Designing an antibody Fv against a DUF6894 protein

The starting design is an antibody Fv modelled against a DUF6894 domain-containing protein from Methylobacterium sp. R2-1.

Target: MPRFFFHLRTPDGFDQDDVGLDLAGVECAYLEAYAAVPAISADLLREKANPYRHTLEIMDASGNLLMELPFSEVLEERRQPSPPDQRRRWHEAQAEMERTACLIADVQAEQAALRATLAETKRLLAEARKATGRT

Starting design: VH: EVKLVESEGGLVQPGSSMKFSCTASGFSLMLNDMAWVRQVPGKGLEWVANIRRFFDPTDYLDSLKSRFIISRDNAKNILYLQMSSLKSEDTATYYCARLSTTSPDDYWGQGTTLTVSS VL: DIVMTQSQKFMSTSVGDRVSVTCKASQNIGSYLAWYQQKPGQSPKALIYSATDRASGVPDRFTGSGSGTDFTLTINNVQSEDLAYFCQQSYTGKSTFGGGTKLEIK

The predicted pose of the binder on its target:
Amino acid sequence: MPRFFFHLRTPDGFDQDDVGLDLAGVECAYLEAYAAVPAISADLLREKANPYRHTLEIMDASGNLLMELPFSEVLEERRQPSPPDQRRRWHEAQAEMERTACLIADVQAEQAALRATLAETKRLLAEARKATGRT
Amino acid sequence: EVKLVESEGGLVQPGSSMKFSCTASGFSLMLNDMAWVRQVPGKGLEWVANIRRFFDPTDYLDSLKSRFIISRDNAKNILYLQMSSLKSEDTATYYCARLSTTSPDDYWGQGTTLTVSS
Amino acid sequence: DIVMTQSQKFMSTSVGDRVSVTCKASQNIGSYLAWYQQKPGQSPKALIYSATDRASGVPDRFTGSGSGTDFTLTINNVQSEDLAYFCQQSYTGKSTFGGGTKLEIK
């Protein structure tokens, strides 16, 4: 699994992630970070910090910046005024995104296993065809 | 003021289970890597487990992986250590800690003692 | 796992002396090393982080040095209350501690 680093940029500096987390892909890293922003923001507010001045930065092991998640953009997306029906649809969409992220990770793992099996099957069939000498 | 307070320890028999809690104040468990560290009386420190910030990935001392579970409740700001199938060698003082080798602000609780004896 | 070795378990010294406590890592850990002091009946207290930087409120008689695999805590002007010292690494997220070095004040 690739490793992703979740750095927190704050008004006072840069809270570096020195360890990282192994995830199936950048899509999982994004969805984990996106889902975490409201909880991080709640903790920041308890400490009398302004969440809108914070950004999660997702980097790979080579130090390439893959994504930025400004807390202001994530929180504004969740708090936009909407009719009651739209608010209900937003909650349902979030739950579906989380389920989809788990399914994507599972499917990617199963696809990798299937590709390995198919490659071995193709190799064995090629060997059999050479043994029969058919053109 | 930063403070870590472990729950009361105890005396238990081998094979029993025990759960420690650690209440954090003055900082957020969500934002920090947290650990449990133990010390047999008169001996050195032994890292037991940690839980990573944000997403709660966990790591354990290999010999304890099947018996110990670290977890946390970010809303209550409480860190937990669930211990099962306890053995006499688990007798130690257990510390809740915020550990980092790159930060000036490491904090330790006062410790709580587990005694596993027949 | 990364093994941290403090080769001297006990060191005899006197008040006012200079003492060097050593710690060796089984692999390169850069500067991801901390030093702790522990007094009898107390929890450990951080002295040094990032191998060389003193933690808040730590006197300048404590000095950390080294990087990679070899690290040293130098204690100048040893006091009667200086007792046990541990190194700790967190390079891989699985923290491990050295076995500790206890000062015996004569």
């Amino acid at each position: 699994m690739p490793r992703f680093f979740f750095h927190l940029r704050t008004p006072d500096g840069f809270d570096q992630d020195d360890v990282g987390l192994d995830l199936a892909g950048v899509e999982c890293a994004y969805l984990e970070a996106y889902a975490a922003v409201p909880a991080i923001s709640a903790d920041l507010l308890r400490e009398k910090a302004n969440p809108y001045r914070h950004t999660l930065e997702i980097m790979d092991a080579s130090g390439n910046l893959l994504m930025e998640l400004p807390f202001s953009e994530v929180l504004e997306e969740r708090r936009q005024p909407s009719p009651p029906d739209q608010r209900r649809r937003w909650h349902e969409a979030q739950a579906e995104m989380e389920r989809t992220a788990c399914l994507i990770a599972d499917v990617q793992a199963e696809q990798a296993a299937l590709r390995a099996t198919l490659a071995e099957t193709k190799r064995l069939l090629a060997e059999a065809r050479k043994a029969t000498g058919r053109t | 003021e930063v403070k870590l307070v472990e729950s009361e320890g105890g005396l238990v028999q081998p094979g029993s289970s025990m759960k420690f809690s650690c209440t954090a104040s003055g900082f957020s468990l969500m934002l920090n890597d947290m650990a449990w560290v133990r010390q047999v009386p008169g001996k050195g420190l032994e890292w037991v487990a940690n839980i990573r910030r944000f997403f709660d990935p966990t790591d354990y001392l290999d010999s304890l992986k099947s018996r110990f579970i670290i977890s946390r409740d970010n809303a209550k700001n409480i860190l937990y250590l669930q211990m099962s199938s306890l053995k006499s060698e688990d007798t130690a003082t257990y510390y809740c800690a915020r550990l980092s080798t790159t930060s000036p602000d490491d904090y330790w609780g006062q410790g709580t003692t587990l005694t596993v004896s027949s | 796992d990364i093994v941290m070795t403090q080769s001297q378990k006990f060191m005899s010294t006197s008040v006012g002396d200079r003492v060097s406590v050593t710690c060796k890592a089984s692999q390169n850990i850069g500067s991801y090393l901390a030093w702790y002091q522990q007094k009898p009946g107390q929890s450990p207290k951080a002295l040094i982080y990032s191998a060389t930087d003193r933690a808040s409120g730590v006197p300048d008689r404590f000095t950390g040095s080294g990087s990679g695999t070899d690290f040293t805590l130098t204690i100048n002007n040893v006091q009667s209350e200086d007792l046990a010292y541990f190194c700790q690494q967190s390079y891989t997220g699985k923290s491990t501690f050295g076995g500790g070095t206890k000062l015996e004040i004569k």

Numbering runs sequentially along each chain. In VH CDR-H1, Ser28 and Met30 lie against a target helix around Asp43. In CDR-H2, Arg52 and Arg53 pair with target Asp17 and Asp15, while Phe54, Phe55 and Pro57 rest on largely nonpolar surface. VL Tyr32 touches target Asp18. All structures and binding outcomes here are computed, and none has been measured.

Problem 1. How is binding affected by VH S28K?

Solution. Very negatively, by prediction. Ser28 hydrogen-bonds to target Asp43 and, through the backbone, to Glu47. With lysine, no reliable pose emerges. Its charge should suit these acids, so its length may be the obstacle.

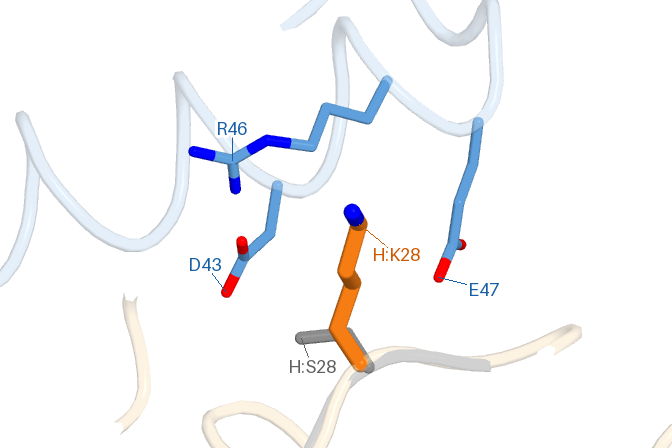
VH S28K overlaid on the earlier pose, with the old side chain gray, the new one orange, and target Asp43, Arg46 and Glu47 blue. Throughout, dashed lines are the polar contacts of just the one model drawn; the text counts only contacts that most of the models share.

Problem 2. Does VH M30E/F55D help, hurt or do neither?

Solution. It is predicted to hurt badly. Met30 lies against target Ala39, Ile40 and Asp43, and Phe55 covers Phe6, Leu21, Glu32, Ala33 and Ala36. The variant cannot be placed with confidence. Carboxylates probably suit neither greasy, acid-edged patch, though their separate effects are unknown.

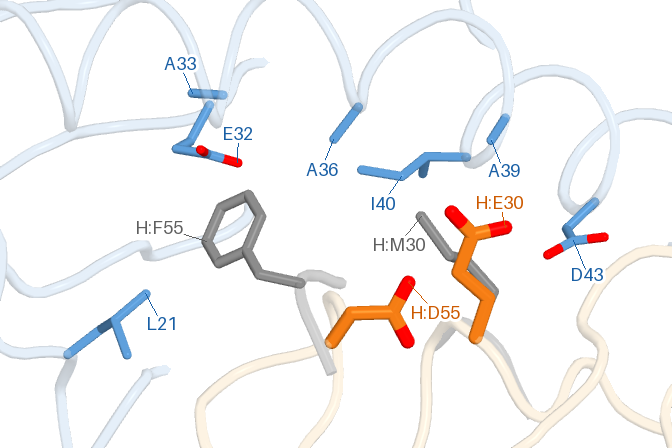
VH M30E/F55D overlaid on the earlier pose, by target Leu21, Glu32, Ala36, Ile40 and Asp43.

Problem 3. What does VH R52N do to the bound state?

Solution. The modelled complex is greatly destabilised. Besides its salt bridge, Arg52 touches target Val19 and hydrogen-bonds to the Gly20 backbone. Asparagine yields no dependable pose, perhaps being too small and polar to cover Val19.

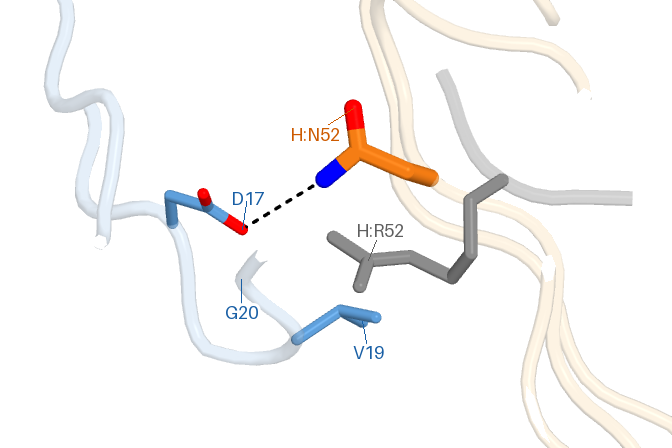
VH R52N with target Asp17, Val19 and Gly20.

Problem 4. Is the VH L31I variant better, worse or tied?

Solution. Far worse, as computed. Leu31, in CDR-H1, only grazes target Ile40, Leu44 and Glu47, yet its isomer leaves the pose uncertain. Such light contacts do not explain the result.

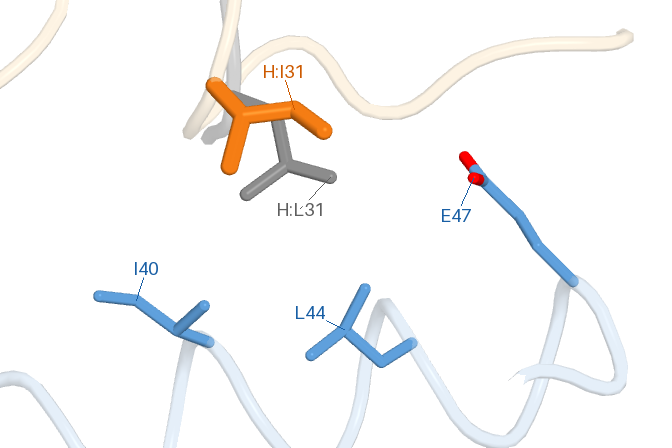
VH L31I overlaid on the earlier pose, by target Ile40, Leu44 and Glu47.

Problem 5. How does binding respond to VL Y91K/T92N?

Solution. Positively, by prediction, and this becomes the running best. In CDR-L3, Thr92 only brushed target Val19, Tyr91 had no lasting contact, and neither replacement has any. VH Thr102 gains a hydrogen bond to target Asp18, so the benefit may be indirect. Neither change can be credited alone.

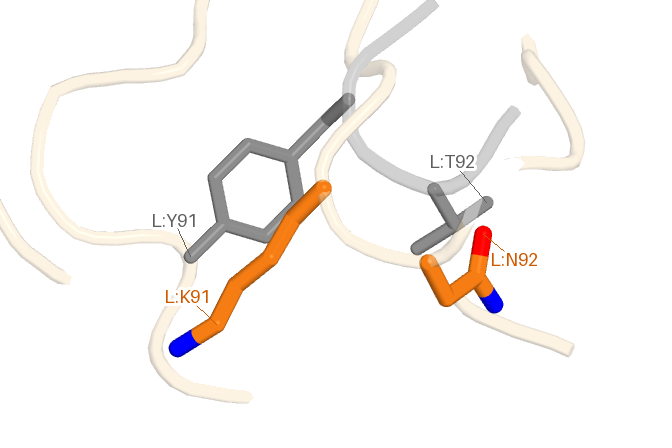
VL Y91K/T92N, with no target residue near enough to draw.

Problem 6. Is VH T102I/D105F helpful, harmful or neutral?

Solution. Very harmful, the prediction says, and no convincing pose remains. In CDR-H3, isoleucine lacks the hydroxyl that Thr102 can offer target Asp18. Asp105 has no stable target contact, but phenylalanine there might disturb the loop.

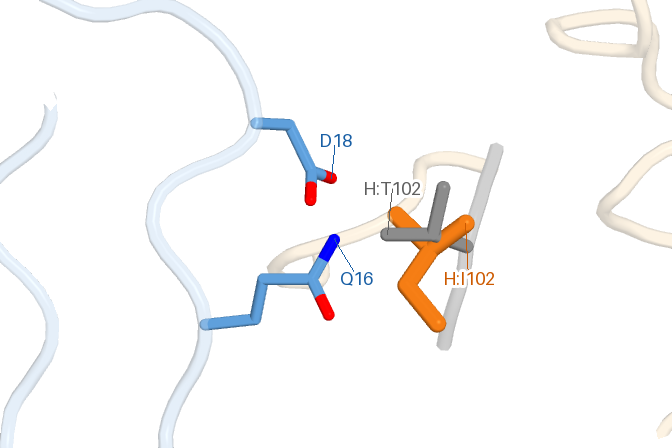
VH T102I overlaid on the earlier pose, by target Gln16 and Asp18.

Problem 7. How would you characterise the impact of VH S28G on the bound state?

Solution. It is expected to be destabilised. Glycine makes a backbone hydrogen bond to target Glu47 but gives up serine's bond to Asp43, and VH Arg52 loses its salt bridge. The hydroxyl seems useful.

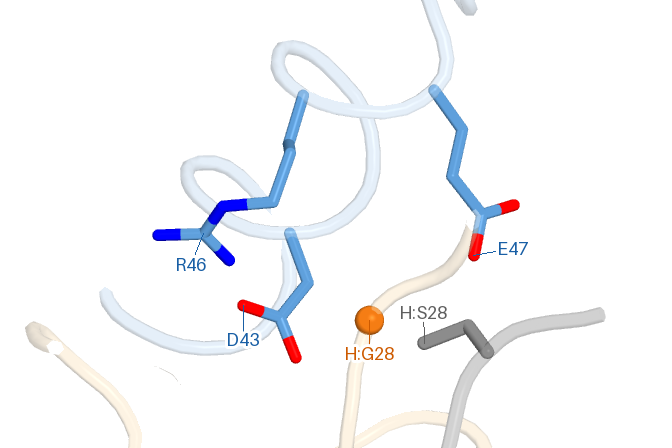
VH S28G with target Asp43, Arg46 and Glu47.

Problem 8. Which tag fits VH M30R/D33L: better, worse or tie?

Solution. Worse, as modelled. Arg30 forms a salt bridge with target Asp43, but loses methionine's contact with Ile40 and approaches the positive Arg46. In CDR-H1, Leu33 loses aspartate's faint touch on target Val19. The Arg52 salt bridge and Thr102 hydrogen bond in VH also go. This step cannot apportion the blame.

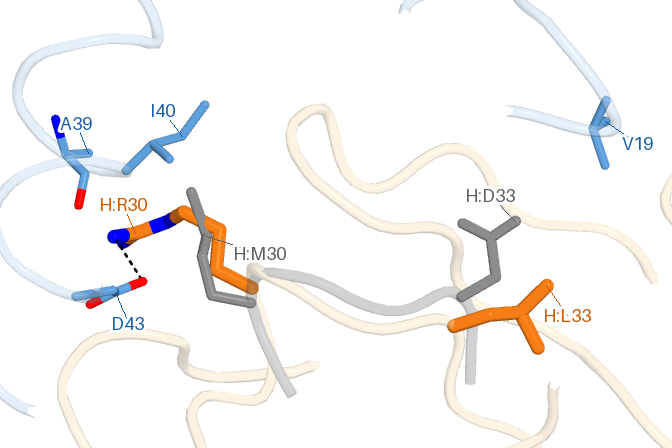
VH M30R/D33L with target Val19, Ala39, Ile40 and Asp43.

Problem 9. How is binding affected by VH R52Y?

Solution. Very positively, by prediction, so the change is kept. Tyrosine retains the contact with target Val19 while giving up the bonds to Asp17 and Gly20, and VH Thr102 loses its bond to Asp18. Meanwhile VH Leu31 settles against target Asp43 and Leu44, and VH Ser28 gains a backbone bond to Glu47. The ring may seat the whole Fv better, outweighing the lost salt bridge.

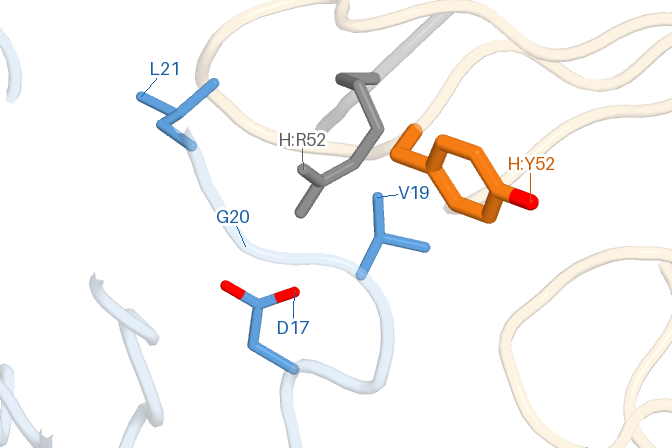
VH R52Y with target Asp17, Val19, Gly20 and Leu21.

Problem 10. Would you rate VH R53S as helping, hurting or neutral?

Solution. It is computed to hurt severely. Arg53 pairs with target Asp15, hydrogen-bonds to the backbones of Phe6 and Asp15, and leans on Asp17. Serine gives no trustworthy pose, presumably lacking both reach and charge.

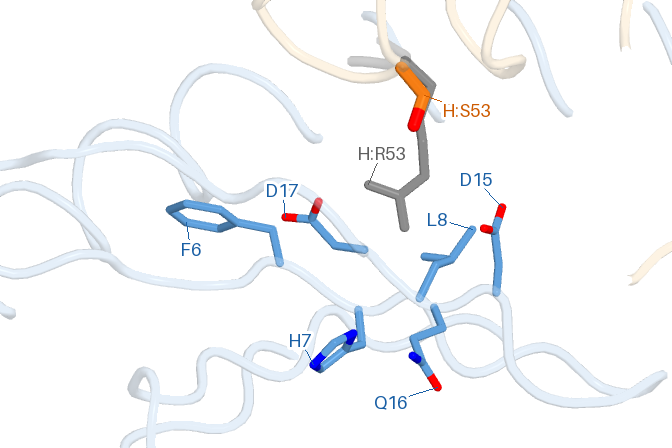
VH R53S overlaid on the earlier pose, by target Phe6, Asp15 and Asp17.

Problem 11. What happens to the bound state with VH S28N/Y52F?

Solution. It is strongly destabilised in the model, with no settled pose. Asparagine may crowd serine's place beside target Asp43, while phenylalanine removes the hydroxyl from the ring on Val19. Either or both could be responsible.

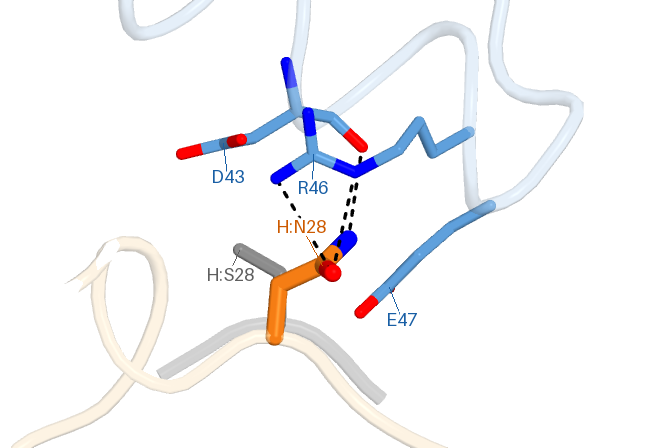
VH S28N with target Asp43, Arg46 and Glu47.

Problem 12. Does VH F55I come out better, worse or tied?

Solution. Far worse, by prediction. Isoleucine still touches target Phe6, Leu21 and Glu32, but no longer Ala33 or Ala36. VH Ser28 and Leu31 lose packing on the helix, and VH Asp33 nears the like-charged target Asp17, despite new contacts from VH Tyr52. The patch appears to need a broad ring.

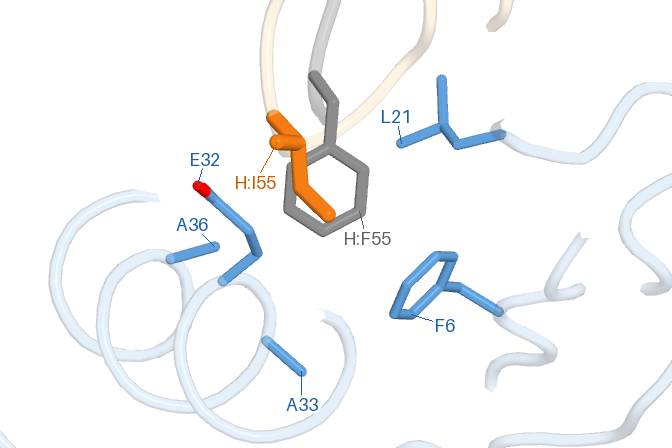
VH F55I with target Phe6, Leu21, Glu32, Ala33 and Ala36.

Problem 13. How does VH M30R affect binding?

Solution. Positively, as computed, and it joins the running best. Arginine keeps methionine's packing on target Ala39, Ile40 and Asp43 and adds a salt bridge to Asp43, plausibly the source of the gain. Unlike in step 8, VH has Asp33 and Tyr52, and either could account for the contrast.

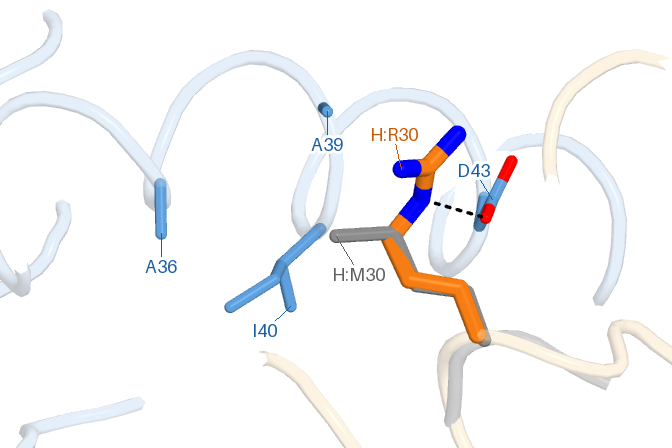
VH M30R with target Ala36, Ala39, Ile40 and Asp43.

Problem 14. Does VH R53N help, hurt or make no difference?

Solution. It is expected to hurt greatly. Arginine's network shrinks to a glancing touch on target Asp15, and VH Phe54 slips off target Leu56. As with serine, a short neutral side chain seems inadequate.

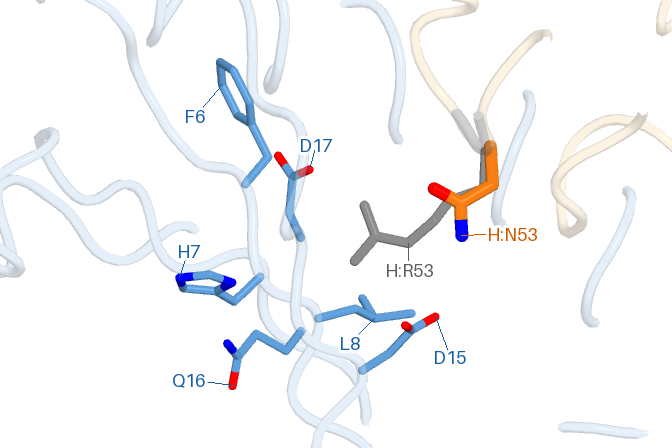
VH R53N with target Phe6, Asp15 and Asp17.

Problem 15. What is the impact of VH Y52L on the bound state?

Solution. It is predicted to be destabilised. Leucine still rests on target Val19, but VH Arg53 no longer packs on Asp17. Tyrosine may also help position its neighbour.

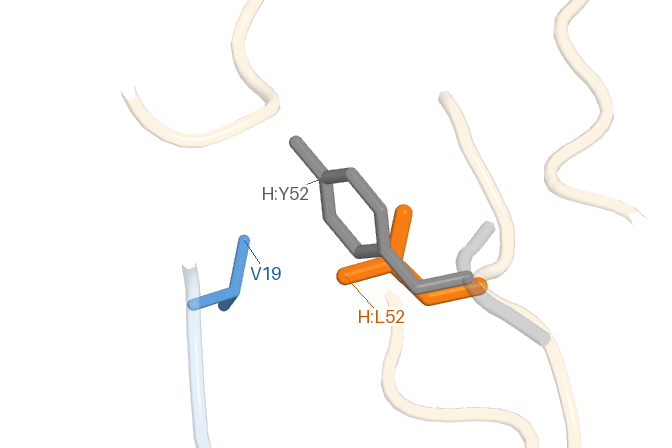
VH Y52L with target Val19.

The best design overall comes from step 13 and carries VH M30R/R52Y and VL Y91K/T92N. It has a confidently modelled interface and is predicted to bind far better than the start.

Final design: VH: EVKLVESEGGLVQPGSSMKFSCTASGFSLRLNDMAWVRQVPGKGLEWVANIYRFFDPTDYLDSLKSRFIISRDNAKNILYLQMSSLKSEDTATYYCARLSTTSPDDYWGQGTTLTVSS VL: DIVMTQSQKFMSTSVGDRVSVTCKASQNIGSYLAWYQQKPGQSPKALIYSATDRASGVPDRFTGSGSGTDFTLTINNVQSEDLAYFCQQSKNGKSTFGGGTKLEIK

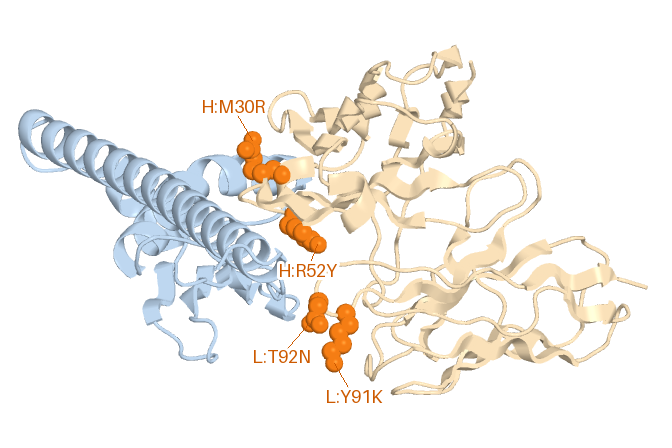
The final complex, target pale blue and binder pale orange, with changed side chains as orange spheres.

For this target, the predictions favour an interface carried by VH CDR-H1 and CDR-H2. Along the target helix, they favour a small hydroxyl at VH 28, leucine at 31, and an arginine at 30 that both packs and pairs with target Asp43. In CDR-H2, they favour tyrosine at 52 over target Val19, arginine at 53 reaching Asp15 and the strand backbone, and phenylalanine at 55 across the patch from Phe6 to Ala36. VH Phe54 and Pro57 add nonpolar contacts but were never varied, and the VL pair appears to help indirectly.

The predictions argue against lysine or glycine at VH 28, isoleucine at 31, smaller side chains at 52, 53 or 55, and acids placed together at 30 and 55. Although the site is acidic, positive charge seems to pay only where the side chain also fits.